Designing a minibinder against Ruminococcus SpoVG

The target is a septation protein of the SpoVG family from Ruminococcus.

Target sequence: MKISNIQLRIKRYRKGSNIKAIVSVVIDDSFIINDIQLIKIADKYHLKFPATRVAEKIGQESIVPINNKIRQTITKAVIDSYTDIMKEDH

Starting minibinder sequence: SRMRAVRQVYGFFLGFVAQYAGDPYFGALAERKFREYEPFFNEIANAYLNGEAEEEGETEEELEEELYFELFALFIVFKNDYLDSAEALAAALQ

Structure prediction before any mutation:
Amino acid sequence: MKISNIQLRIKRYRKGSNIKAIVSVVIDDSFIINDIQLIKIADKYHLKFPATRVAEKIGQESIVPINNKIRQTITKAVIDSYTDIMKEDH
Amino acid sequence: SRMRAVRQVYGFFLGFVAQYAGDPYFGALAERKFREYEPFFNEIANAYLNGEAEEEGETEEELEEELYFELFALFIVFKNDYLDSAEALAAALQ
């Protein structure tokens, strides 16, 4: 699986917000996933994948990695991009 | 209302934990993970319910939506953390 064109929009939500950025990634030069949330809780970063209103009503995401290996691969790529940006901003 | 967002997402946490009720290993893990995340849930909920998160001009509907987004994100993180931990537990029980 190829992950590319990671775009982050750094968000300054309310004081105390756990949501740090809105993320887009391109998968296999073929699909873009928009509206991924980068979340920080207890000094760890996580991703929440997009969810439609129907999916949210049943506690689900609408487009998700199909296993932990794929989820961790995407998560690592996004975290690496985010931390590189935050280092340059300091 | 903001209380609606709190009730809806708390229901997702309880419903998720209930799936594993009765399993001595995976049920216990679900309860432990829920206890780990409950303080973060309460912190977010209280910030919105006591007005600390409120900005000038925001409607109750806007505050409910924002609170829902924050709490739902926390629920997803909790769910994924449980699933990762459950995979490790299953391997350890082999």

Nothing here was measured; every structure and every outcome is a computed prediction.

The first round tries N80E in the binder's third helix, and predicted affinity is lower. Asn80 rests against the target's Arg71, and glutamate keeps that contact while adding a salt bridge. The contacts alone don't explain the result, though an exposed ion pair may not repay the cost of drawing charges out of water. Asn80 stays.

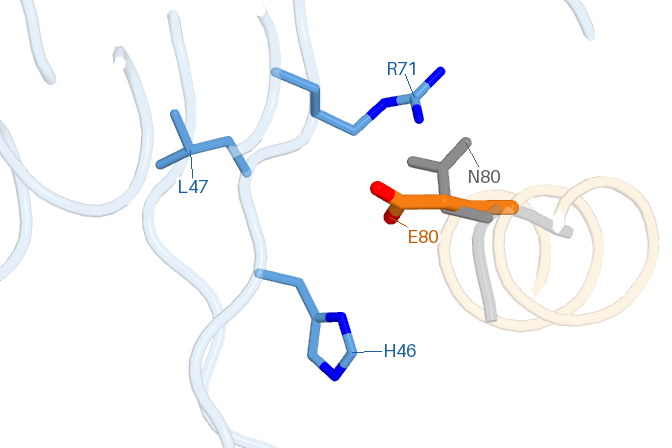
N80E near the target's His46, Leu47 and Arg71, with the old side chain in gray, the new one in orange and target residues in blue. Each close-up shows one of several predicted models, with close polar atoms joined by dashes; a bond that most other predictions lack is treated as absent in the text.

Round two, Y68F in the same helix, brings a large predicted gain. Tyr68 hydrogen-bonds to the backbone of the target's Glu56, whereas phenylalanine simply lies against that residue. Nearby, binder Lys79 trades a hydrogen bond to the target's Gly59 backbone for a salt bridge with its Glu61. Removing the hydroxyl may let the helix settle more comfortably. This becomes the best design so far, and the base for further mutations.

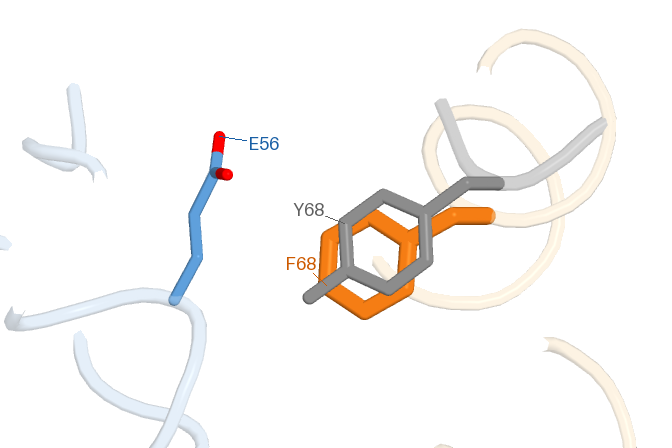
Y68F beside the target's Glu56.

Round three pairs F72R with F75L, both in the third helix, and is predicted to impair binding. Phe72 nestles among the target's Lys48, Glu56, Gly59 and Gly59's neighbor Gln60. Arginine forms a salt bridge with Glu56 but brings a positive charge close to Lys48. Leu75 keeps the Gly59 contact that Phe75 makes, so position 72 is the likelier cause, although the pair cannot prove it. Neither mutation is kept.

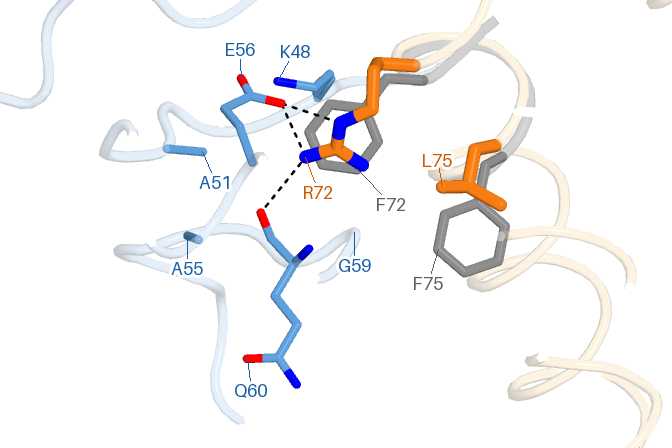
F72R and F75L with the target's Lys48, Glu56, Gly59 and Gln60.

In round four, F40D in the second helix and D84Q in the third together give a predicted loss. Phe40 covers the target's Ile41 and Ala42, while aspartate only grazes Ile41. Asp84 has a salt bridge to the target's Arg71 and a hydrogen bond to its Gln72; glutamine leans on the target's Asn68 instead. The lost nonpolar cover, the lost charge pair or both could be responsible, and both mutations are dropped.

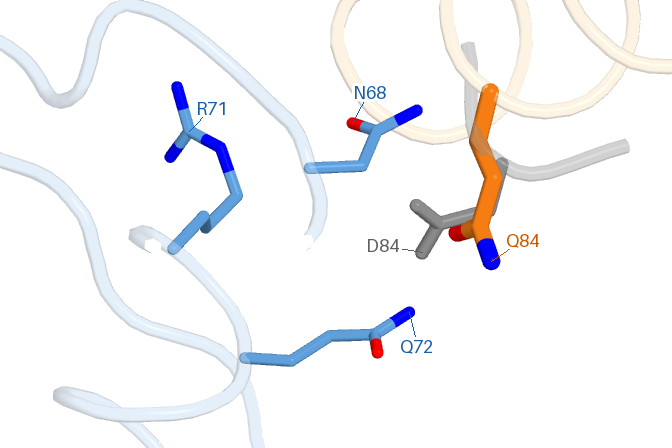
D84Q among the target's Asn68, Arg71 and Gln72.

Round five puts L74Y and I76Y into the third helix, and predicted affinity is much lower. Both tyrosines keep the old contacts and reach further, Tyr74 to the target's Asn18 and Tyr76 to its Phe49. However, binder Ala73 loses the target's Ile39, and binder Val77 loses both Ile39 and Ile41. The bulky rings may prop the helix away from this nonpolar strand surface. Leu74 and Ile76 remain.

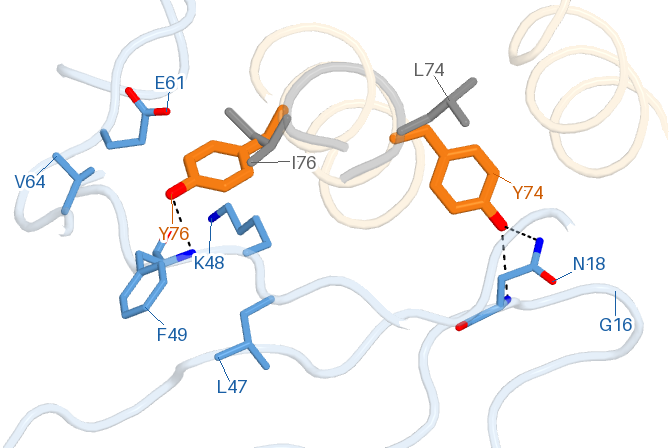
L74Y and I76Y near the target's Asn18, Lys48, Phe49 and Glu61.

Round six tests F72K alone, and it is predicted to be very harmful. Lysine still touches the target's Lys48 and Gly59, and it adds a salt bridge to Glu56 and a hydrogen bond to the Gln60 backbone. Like arginine, though, it places a positive charge beside Lys48. This suggests that a site lined with both charges is better filled by a neutral ring, and Phe72 is retained.

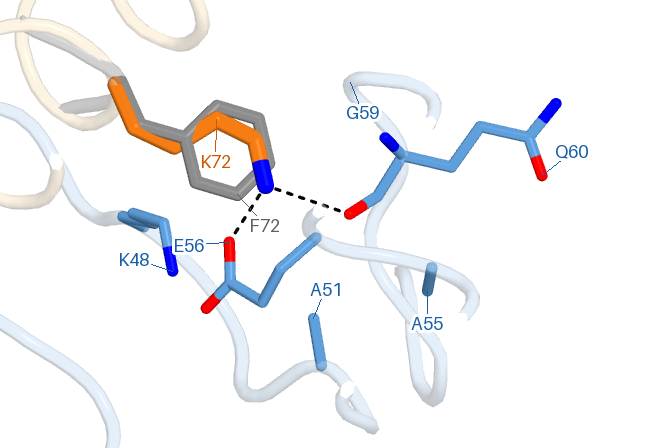
F72K surrounded by the target's Lys48, Glu56, Gly59 and Gln60.

Round seven combines Q8E in the first helix with E66D in the third, leaving predicted affinity about the same. Position 8 only brushes the target around Lys57, before and after. The shorter Asp66 preserves the salt bridge that Glu66 makes with the target's Arg14. Little changes at the interface, and the pair is not adopted.

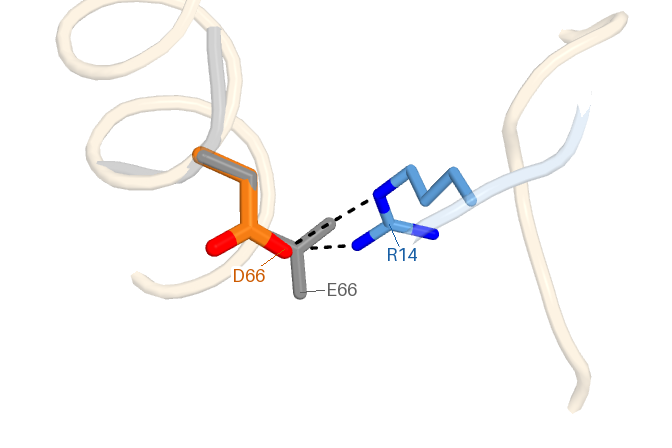
E66D next to the target's Arg14.

In round eight, E66A and V77A in the third helix are predicted to improve binding. Ala66 gives up the salt bridge but still touches the target's Arg14. Val77 contacts the target's Ile39, Ile41 and His46, of which alanine keeps only His46. Meanwhile binder Asn80 gains a hydrogen bond to the target's Leu47 backbone, and binder Asp81 pairs with the target's Lys44. A smaller residue at 77 may let the helix sit closer, but neither mutation is tested alone. Both join the best design so far.

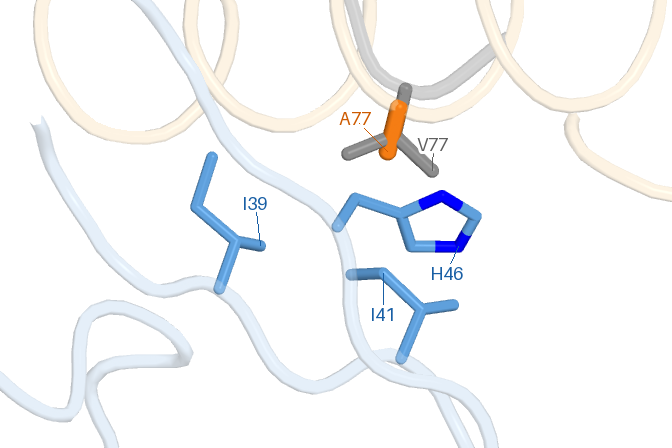
V77A facing the target's Ile39, Ile41 and His46.

Round nine makes E54D, in the loop before the binder's third helix, and is predicted to be harmless. Neither acid holds a lasting contact with the target, so shortening it probably matters little. Binder Phe75 slips off the target's Gly59 at no evident cost. Glu54 stays.

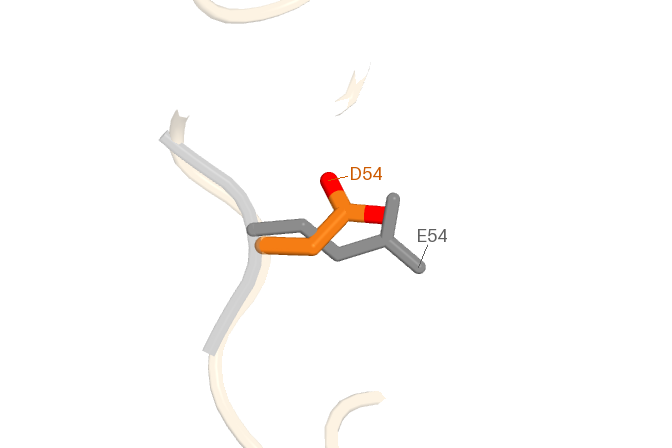
E54D in the binder's loop, with no target residue near enough to draw.

With A77E in round ten, the predicted loss is large. Where alanine touches only the target's His46, glutamate hydrogen-bonds to it and also reaches Ile41. But binder Asn80 loses its bond to the target's Leu47 backbone. A long, charged side chain probably fits poorly in this tight, largely nonpolar spot, and Ala77 is kept.

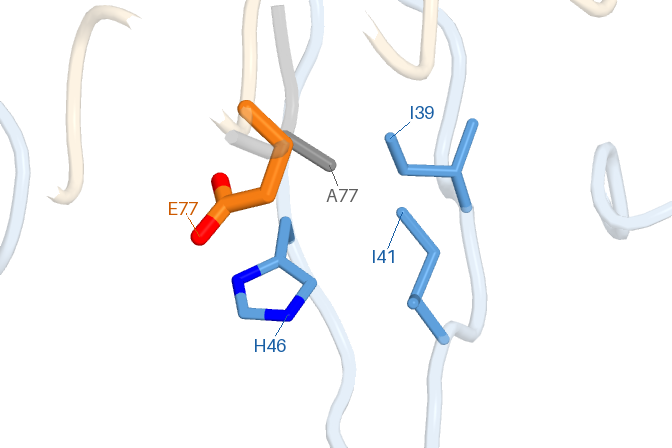
A77E alongside the target's Ile39, Ile41 and His46.

Round eleven introduces F69E in the third helix, and predicted affinity is higher. Phe69 lies against the target's Ile19 and Gln37. Glutamate keeps the Ile19 contact and hydrogen-bonds to Gln37. Its nonpolar stem and polar tip plausibly suit this mixed surface better than a ring does. The mutation is carried forward.

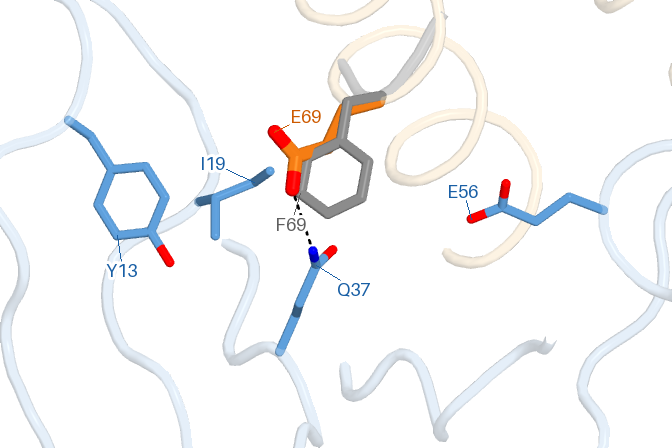
F69E near the target's Tyr13, Ile19 and Gln37.

The loop mutation E55M, in round twelve, makes no real difference to predicted binding. Methionine still lies along the target's Arg14 but cannot form Glu55's salt bridge. Binder Glu58 also pairs with that arginine, which may make this charge dispensable. The best design so far keeps Glu55.

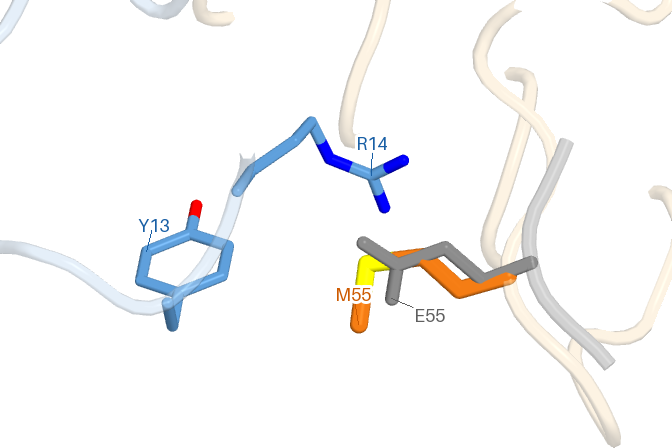
E55M beside the target's Tyr13 and Arg14.

Round thirteen tries F40Y in the second helix, which is predicted to be neutral. Either ring rests on the target's Ile41, and binder Tyr37 now touches that residue too. Unlike aspartate, tyrosine preserves the nonpolar cover, which may be all this position needs. The mutation is not taken up.

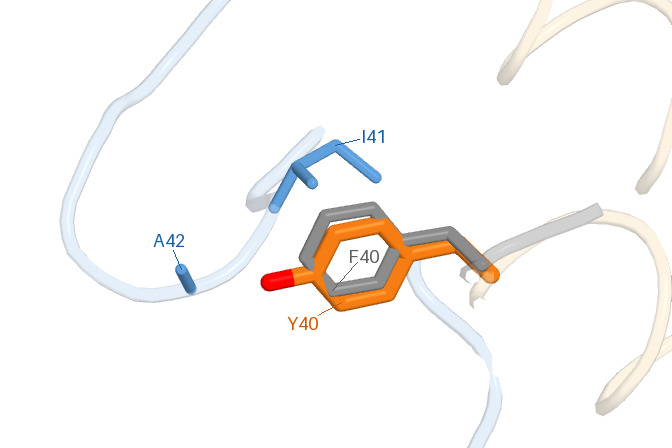
F40Y with the target's Ile41 and Ala42.

In round fourteen, F68L leaves predicted affinity essentially unchanged. Leucine sits against the target's Glu56 just as phenylalanine does. Taken with the tyrosine result, this suggests that position 68 favors a nonpolar side chain with no hydroxyl, and that an aromatic ring is optional. Phe68 remains.

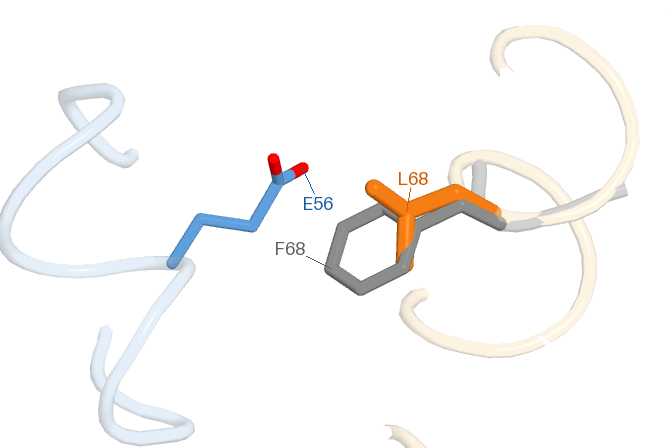
F68L next to the target's Glu56.

Round fifteen, F12Q in the first helix, is predicted to be harmless. Phe12 spreads over the target's Lys57, Ile58 and Gly59. Glutamine keeps Gly59 and hydrogen-bonds to the target's Glu56 backbone, perhaps an even trade. Binder Lys79 also reverts from the target's Glu61 to its Gly59 backbone, hinting that this salt bridge is not essential. The mutation is set aside.

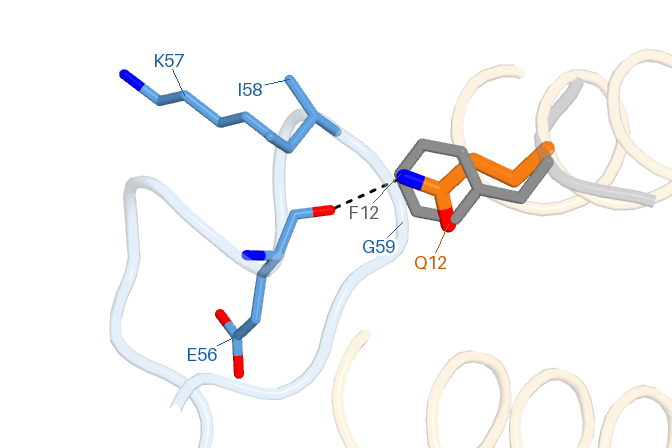
F12Q near the target's Glu56, Lys57, Ile58 and Gly59.

Round sixteen makes N80Y in the third helix, and predicted binding holds steady. Tyrosine gives up Asn80's hydrogen bond to the target's Leu47 backbone, but stays against Arg71 and bonds to Glu61. Since glutamate fares worse here on the starting design, the position may tolerate bulk more readily than negative charge. Asn80 is retained.

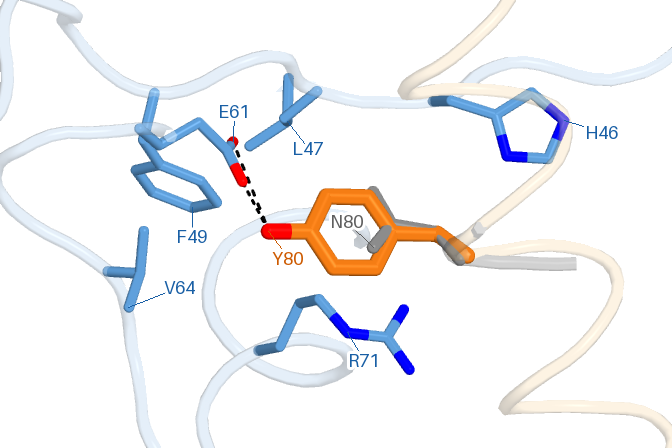
N80Y among the target's Leu47, Glu61 and Arg71.

The best design overall is the one from round eleven, carrying E66A, Y68F, F69E and V77A. Its predicted affinity is much higher than that of the starting design, and its interface is modelled with confidence.

Final minibinder sequence: SRMRAVRQVYGFFLGFVAQYAGDPYFGALAERKFREYEPFFNEIANAYLNGEAEEEGETEEELEEALFEELFALFIAFKNDYLDSAEALAAALQ

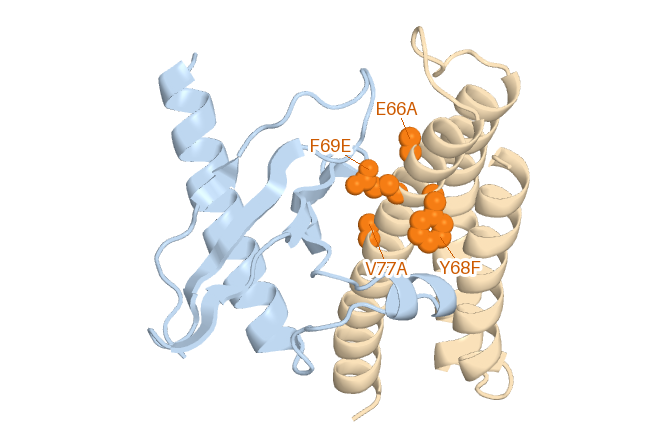
The final complex, with the target in pale blue, the binder in pale orange and the side chains that differ from the start as orange spheres.

For this target, the predictions favor an interface carried by the binder's third helix, with an uncharged center. That means phenylalanine or leucine at 68 against the target's Glu56, phenylalanine at 72 between its Lys48, Glu56 and Gly59, and a small residue at 77 over its His46. Binder Ala73, Leu74 and Ile76 complete the nonpolar face, and phenylalanine or tyrosine at 40 helps cover the target's Ile41.

Around that center, the favored design is polar. Binder Glu69 bonds to the target's Gln37, and binder Glu70 to its Ser17 and Asn18. Position 80 accepts a neutral hydrogen-bonding residue, while binder Asp81 and Asp84 pair with the target's Lys44 and Arg71. Binder Tyr48 and the acidic loop hold the target's Arg14, apparently with charge to spare.

The predictions argue against a positive charge at 72, glutamate at 77 or 80, tyrosines at both 74 and 76, and giving up the ring at 40 together with the acid at 84. Several of those variants gain a hydrogen bond or salt bridge and still lose predicted affinity, so a new polar contact seems worth having only when the side chain's size and charge also suit its surroundings.